Changing a nanobody against a Naegleria PhnB-like protein

The target, a PhnB-like domain-containing protein from Naegleria, or possibly one domain of it: MSQLALHPYLFFPGNCHEAMNYYQSILGGKLQILKADEEAEKRCPSMKGKVMHSCLQLDSGNVLQGSDDPNNSQVTHSGFSLSITAKSVEEGEKLFQALSNDGKVTMAFGKTSFSAGFGTCKDKYGVGWMVYVCTGNQSVSTTQ

The starting binder, a 112-residue nanobody: EVQLVESGGGLVQAGGSLRLSCVASGIGANLFVMAWYRQPPGNERDWVATIAPAWTVYADSVKGRFTVSRDNAKNTLYLQMNSLEPEDTATYYCWDYMNKIWGQGTLVTVSS

Computed backbone of the complex, before any changes:
Amino acid sequence: MSQLALHPYLFFPGNCHEAMNYYQSILGGKLQILKADEEAEKRCPSMKGKVMHSCLQLDSGNVLQGSDDPNNSQVTHSGFSLSITAKSVEEGEKLFQALSNDGKVTMAFGKTSFSAGFGTCKDKYGVGWMVYVCTGNQSVSTTQ
Amino acid sequence: EVQLVESGGGLVQAGGSLRLSCVASGIGANLFVMAWYRQPPGNERDWVATIAPAWTVYADSVKGRFTVSRDNAKNTLYLQMNSLEPEDTATYYCWDYMNKIWGQGTLVTVSS
């Protein structure tokens, strides 16, 4: 029985190259980008500068993929968020600040009943994120 | 090693139809981001269409007449060619962007 893999695949209206480089700068990992070839661009101007496929493989083995959609200029990232688990509050703060930069904070990063650090945002590309600090067996915290 | 084999080419009258197949085989074979290209006699290869996971785009010269599809269960990429014109005469190749490999080609001849 083969092991299933599940990866998010994001679509962008033409800025996939910029977005995926941005995510690599924040998350690290190995980024591969496949752009439209020159012959396709000659015959189809809407392919110019478009990313046909990209793959960001994190050191953890998790994968984030994406491409531009040359047929759709109206891309909305709704109904989901990408969740990142940080190992410390310091790491979580850095990730959250970077992801929310030039975007919108939807829940400020801070301590909650279930995490030493949690926050949610929309990044500058409209993609939703949760940054969650997991420091081992701590599942609920009651502050006294 | 991935291999691509095209088939379905042949001689057809103008206005006719043909369906080309491209079967991918070997370890690592997939149909993730693929293209059809064609090389008219005495000319350079020319892009026909690209198919990606969620979209397909066509060269203006074939839009509305050609359709790319795939059958992942058979690991096969298709090119349905309708309303063929003599200008469509070429050797047709499939291209795998991920593995960077060409098929051997299949000749389509459209008679006037």

The target site combines strand residues, including Tyr9, Phe11, Leu34, Met52 and His53, with helical Arg43 and Met47 and loop residues such as Asp37 and Pro70. The binder meets it with all three CDR loops and some framework. Numbering is sequential along each chain, not by an antibody scheme.

Every structure and binding outcome here is computed rather than measured. Each candidate alters the parent sequence, meaning the best binder so far, and is compared with it.

Q: Binder Val57, in CDR2, touches target Met47. What happens with Val57Ala?

A: The change is predicted to be tolerated, and the parent stays. Alanine still reaches target Met47, so valine's extra carbons seem dispensable.

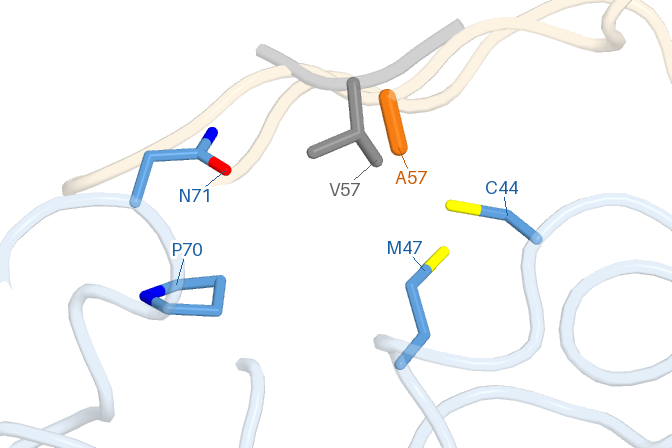
Val57Ala near target Met47 and Pro70, with the old side chain gray, the new one orange and target residues blue. Here and below, any dashes link polar atoms that lie close in one sampled model; the text follows the consensus of the predictions, so the two can differ.

Q: Binder Tyr97, in CDR3, lies against target Leu34 and Met52. How does Tyr97Val fare?

A: It is predicted to be tolerated, without replacing the parent. Valine keeps target Leu34 but loses Met52. Binder Trp95 gains a hydrogen bond to target Asp37, which may compensate.

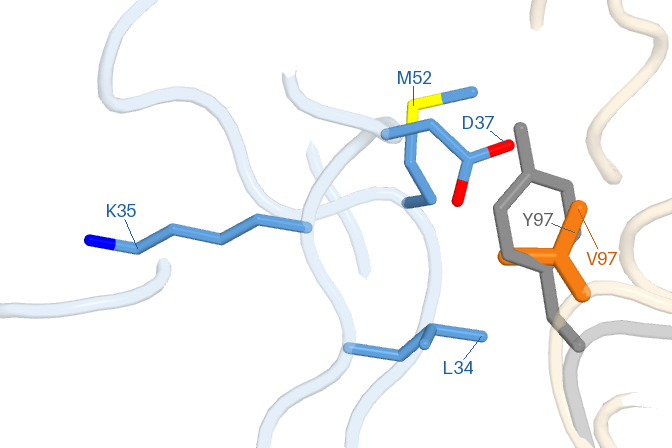
Tyr97Val with target Leu34, Asp37 and Met52.

Q: What if binder Val57, against target Met47, grows through Val57Leu?

A: There is no predicted gain or loss, so the parent stays. Leucine also reaches target Pro70, but apparently the position accepts several nonpolar sizes equally.

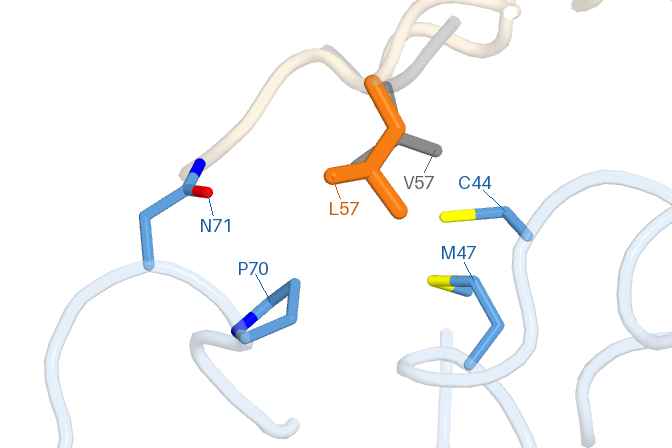
Val57Leu with target Met47 and Pro70.

Q: Binder Phe32 in CDR1 touches target His53, and binder Pro53 in CDR2 touches target Tyr9. Binder Trp55 meets target Met47, Met52 and Pro70 and hydrogen-bonds to the Asp68 backbone, while binder Val57 meets target Met47. What follows from Phe32Ser/Pro53Tyr/Trp55Asp/Val57Leu?

A: A large predicted loss, and the candidate is dropped. It cannot be placed reliably on the target. Swapping tryptophan for a charge beside methionines could be costly, but no single change can be blamed.

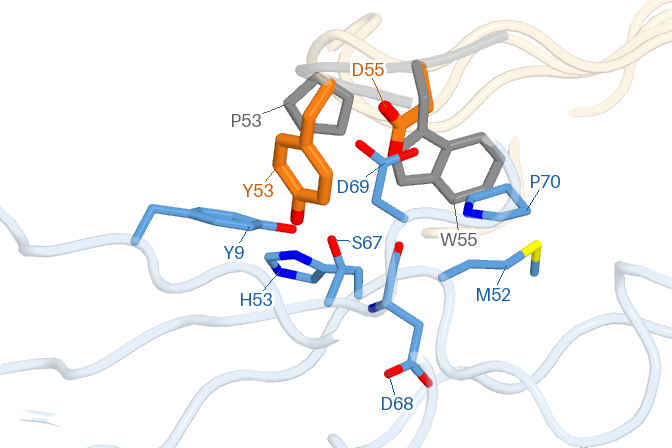
Trp55Asp and Pro53Tyr overlaid on the parent's pose, with target Tyr9, Met52, Asp68 and Pro70.

Q: Binder Thr56, in CDR2, has no consistent target contact. What does Thr56Ile do?

A: It is predicted to be tolerated, and the parent is unchanged. Isoleucine finds no lasting partner either, which probably explains this, although binder Tyr97 gains a hydrogen bond to target Asp37.

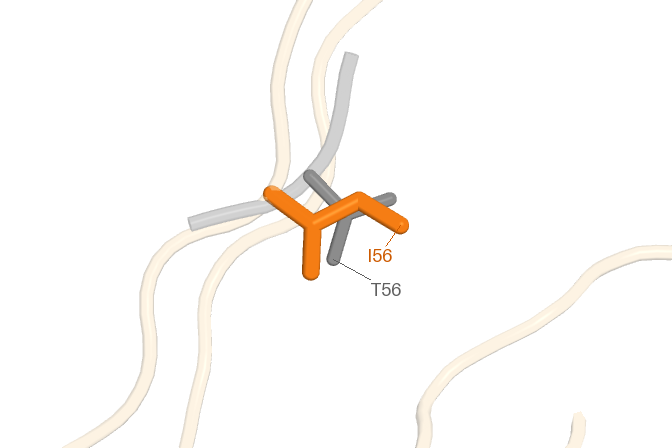
Thr56Ile, with no target residue near enough to draw.

Q: Binder Phe32 and Val57 touch target His53 and Met47, respectively. In CDR2, binder Thr50 grazes target Met52 and binder Tyr58 grazes target Cys44. What about Phe32Leu/Thr50Val/Val57Ala/Tyr58Asn?

A: This is predicted to be strongly advantageous and becomes the parent sequence. Binder Leu32 and Ala57 keep the old partners, binder Val50 meets target Met47, and binder Asn58 skims target Arg43 and Cys44. Target Arg43 also gains contact with binder Ala59 and a backbone-to-backbone hydrogen bond with binder Asp60. Smaller side chains may let this stretch settle closer, though the credit belongs to the set.

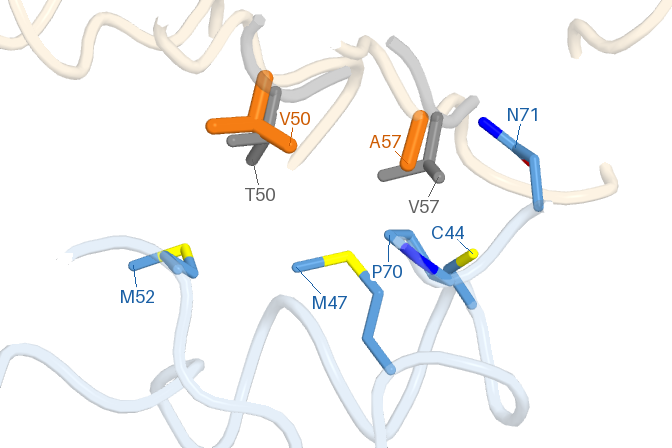
Val57Ala and Thr50Val with target Cys44, Met47 and Met52.

Q: Binder Ala59, in CDR2, now rests against target Arg43. How does Ala59Phe compare?

A: It is predicted to be severely damaging and is discarded. Phenylalanine still touches target Arg43, but that residue loses its packing with binder Asp46 and its backbone bond with binder Asp60. Binder Ala57 also leaves target Met47. The ring probably wedges the surfaces apart.

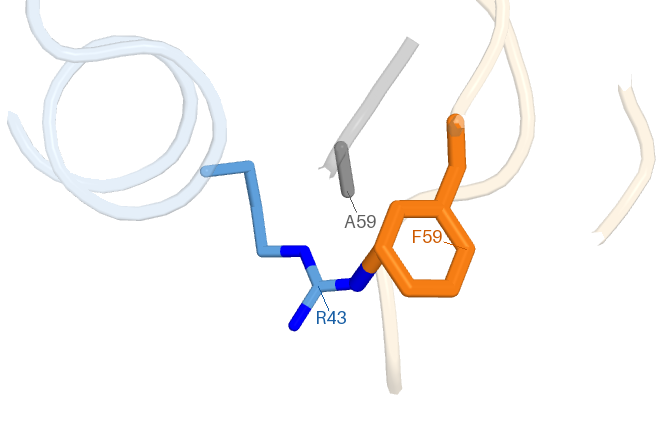
Ala59Phe with target Arg43.

Q: Binder Leu32 touches target His53. What comes of Leu32Val?

A: A predicted gain, making this the parent sequence. Valine touches the same histidine, so the contacts do not explain the improvement.

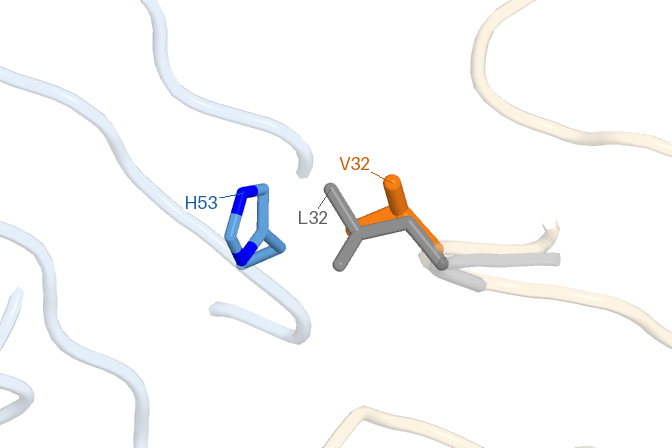
Leu32Val with target His53.

Q: Binder Val33, in CDR1, sits against target Leu34, Met52 and His53. What does Val33Ile bring?

A: A large predicted loss, so valine stays. Isoleucine keeps all three partners, but binder Tyr97 loses both its packing and its hydrogen bond with target Asp37. In a snug spot, one extra carbon may displace a neighbour.

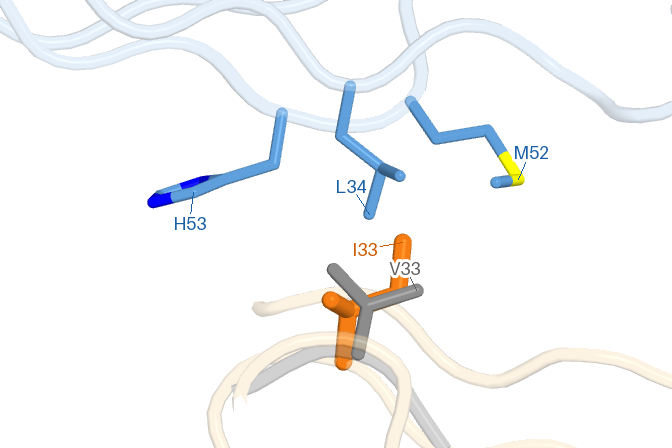
Val33Ile with target Leu34, Met52 and His53.

Q: Binder Ala54, in CDR2, contacts target Phe11. What is the effect of Ala54Gly?

A: It is predicted to be advantageous and joins the parent sequence. Glycine only brushes target Phe11 and Asp69. Its small size and flexible backbone may help neighbouring binder Trp55 settle, as that residue now touches target Phe11.

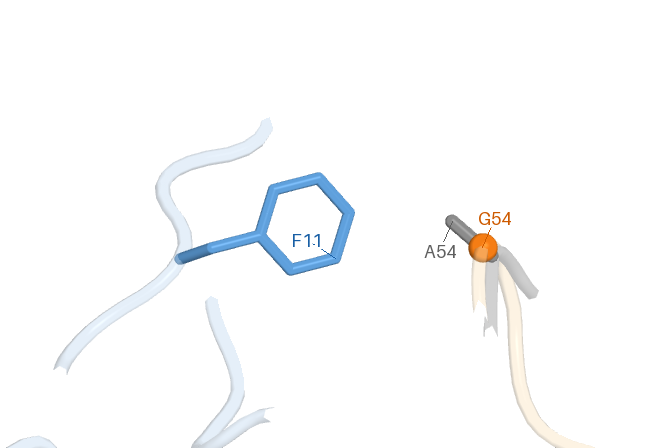
Ala54Gly with target Phe11.

Q: With binder Gly54 just brushing target Phe11 and Asp69, how does Gly54Trp do?

A: It is predicted to be very damaging, and glycine remains. The new ring reaches target Tyr9 and Phe11, while binder Trp55 loses target Phe11 and gains Asp68. The two tryptophans seem to compete for space.

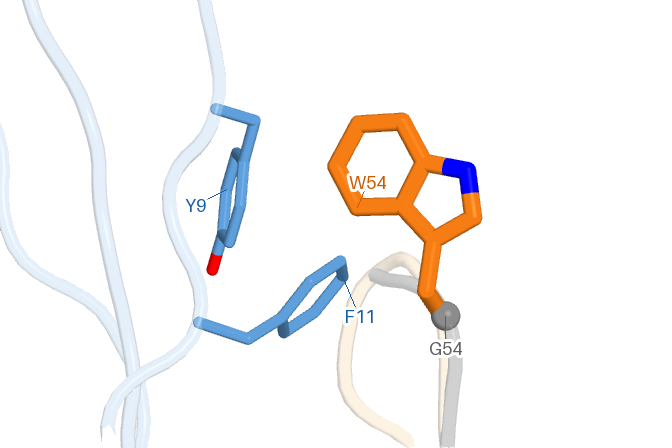
Gly54Trp with target Tyr9 and Phe11.

Q: Binder Pro53 touches target Tyr9. Binder Trp55 now spans target Phe11, Met47, Met52, Asp69 and Pro70 and hydrogen-bonds to Ser67. Binder Thr56 has a backbone hydrogen bond with target Asn71, and binder Ala57 meets target Met47. What of Pro53Ile/Trp55Leu/Thr56Asn/Ala57Lys?

A: The predicted loss is large, and the parent stands. Binder Ile53 adds target Phe11 and binder Lys57 adds target Cys44, but binder Leu55 retains only target Met47 and Pro70. Both hydrogen bonds disappear. Losing the broad ring is a plausible cause, though not an isolated one.

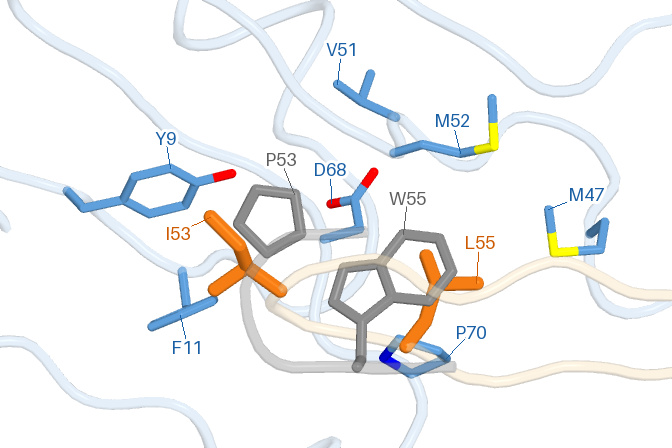
Trp55Leu and Pro53Ile with target Tyr9, Phe11, Met47 and Pro70.

Q: Binder Val50 at this point only grazes target Met47 and Met52. What happens with Val50Phe?

A: It is predicted to be highly damaging and is set aside. Phenylalanine presses against both methionines, but binder Trp55 loses target Phe11 and its bond to Ser67. The added bulk probably shifts the tryptophan from its seat.

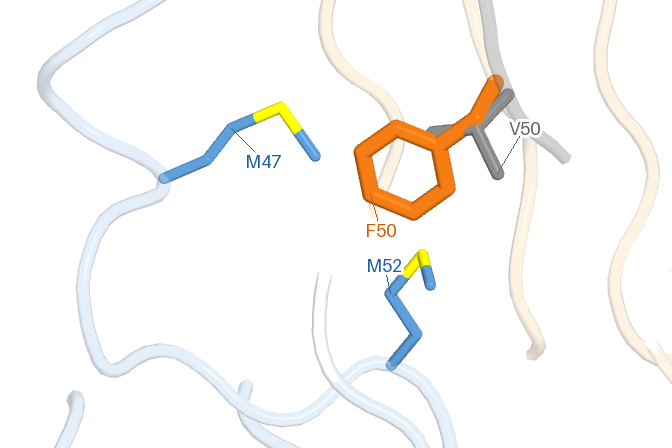
Val50Phe with target Met47 and Met52.

Q: Binder Val32, Pro53 and Ala57 touch target His53, Tyr9 and Met47, respectively, and binder Val50 grazes target Met47 and Met52. How does Val32Phe/Val50Thr/Pro53Phe/Ala57Leu fare?

A: With a large predicted loss, it is not kept. Binder Phe32 has no stable partner, and binder Ala59 and Asp60 release target Arg43, although binder Leu57 adds target Cys44 and Pro70. Three enlarged side chains may together prevent a close approach.

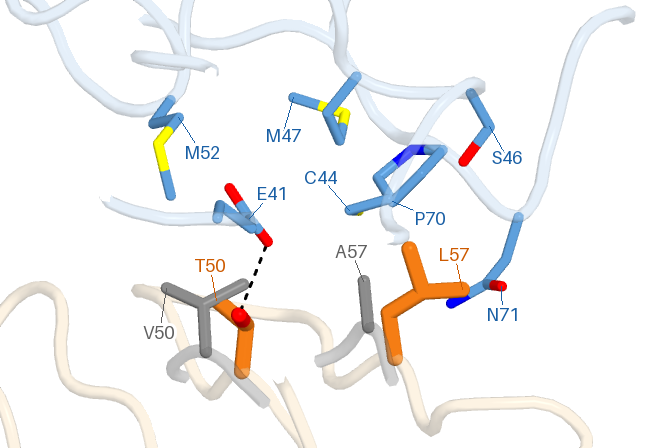
Ala57Leu and Val50Thr with target Cys44, Met47, Met52 and Pro70.

Q: Binder Tyr97 now touches target Leu34, Asp37 and Met52 and hydrogen-bonds to Asp37. What does Tyr97Leu do?

A: It is predicted to be severely damaging, so tyrosine stays. Leucine keeps the nonpolar partners but loses target Asp37, having no hydroxyl to offer. Valine may have been tolerated earlier because that parent lacked this bond and binder Trp95 supplied one.

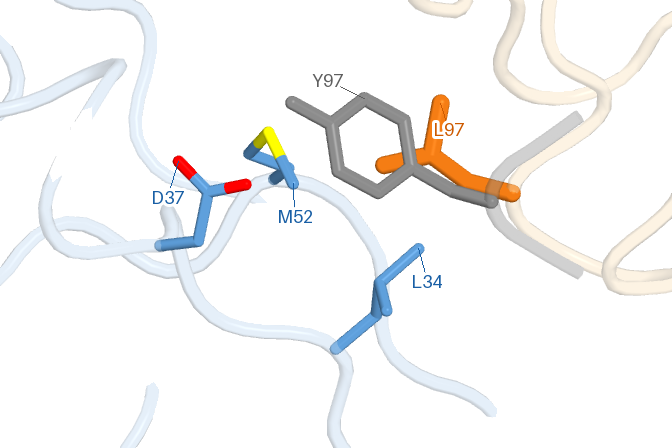
Tyr97Leu with target Leu34, Asp37 and Met52.

Q: Binder Val32 and Ala57 touch target His53 and Met47, while binder Val50 grazes the target methionines and binder Asn58 grazes target Cys44. What results from Val32Leu/Val50Thr/Ala57Val/Asn58Tyr?

A: A large predicted loss, leaving the parent in place. Binder Val57 adds target Cys44 and Pro70, but binder Tyr58 finds no steady partner, and binder Ala59 and Asp60 lose target Arg43. Three changes restore starting residues, suggesting that their replacements collectively support the arginine contacts.

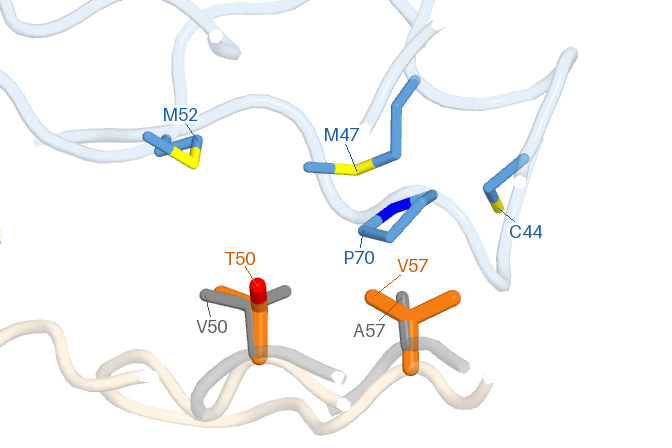
Ala57Val and Val50Thr with target Cys44, Met47, Met52 and Pro70.

Q: Binder Val32 and Pro53 touch target His53 and Tyr9. Binder Trp55 spans the patch from target Phe11 to Pro70, and binder Thr56 bonds to target Asn71. What about Val32Tyr/Pro53Val/Trp55Gln/Thr56Gln?

A: This is predicted to be very damaging and is dropped. Binder Val53 adds target Phe11, but binder Tyr32 only skims target His53 and binder Gln56 loses the Asn71 bond. Binder Gln55 makes just a hydrogen bond to the target's Asp68 backbone. Lost nonpolar packing probably contributes, though the changes cannot be separated.

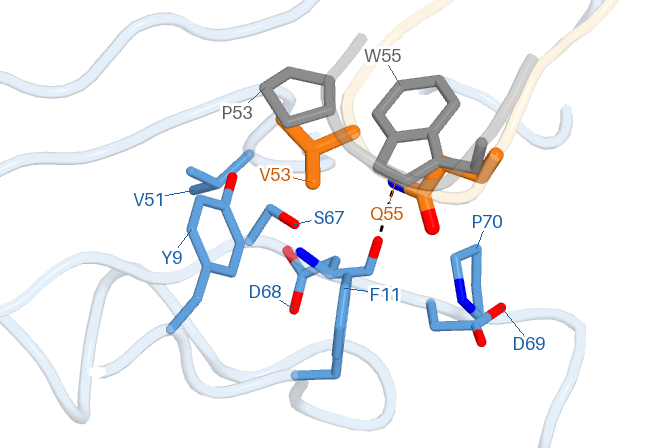
Trp55Gln and Pro53Val with target Tyr9, Phe11, Asp68 and Pro70.

The best design carries Phe32Val/Thr50Val/Ala54Gly/Val57Ala/Tyr58Asn, a large predicted gain over the start, with a confidently modelled interface.

Its sequence: EVQLVESGGGLVQAGGSLRLSCVASGIGANLVVMAWYRQPPGNERDWVAVIAPGWTANADSVKGRFTVSRDNAKNTLYLQMNSLEPEDTATYYCWDYMNKIWGQGTLVTVSS

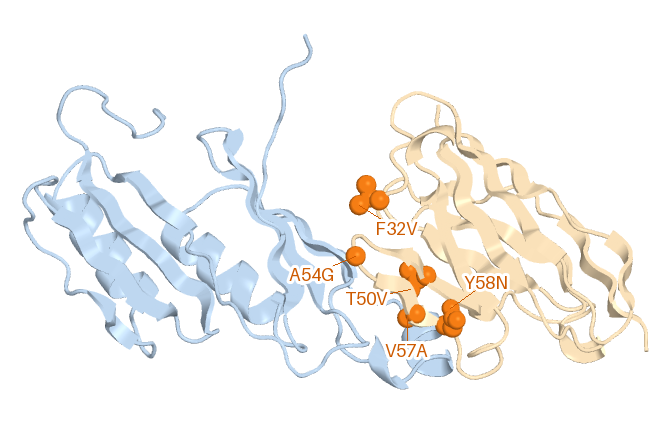
The final complex, with the target pale blue, the binder pale orange and changed side chains as orange spheres.

The predictions favor a few large binder anchors among compact neighbours. Trp55 covers the target patch around Phe11, Met47, Met52 and Pro70, although it was only ever replaced alongside Pro53 and other residues. Tyr97 offers a ring to target Leu34 and Met52 and a hydroxyl to Asp37. From the untested framework, binder Tyr37 also bonds to target Asp37, binder Trp47 lies along the helix, and binder Asp46 forms a salt bridge with target Arg43.

Around these, the predictions favor valine at binder positions 32, 33 and 50, glycine at 54 and alanine at 59, with the Asp60 backbone close to target Arg43. Binder position 57 accepted several nonpolar sizes early on. They disfavor extra bulk at 33, 50, 54 and 59, and new contacts that come at the expense of an anchor.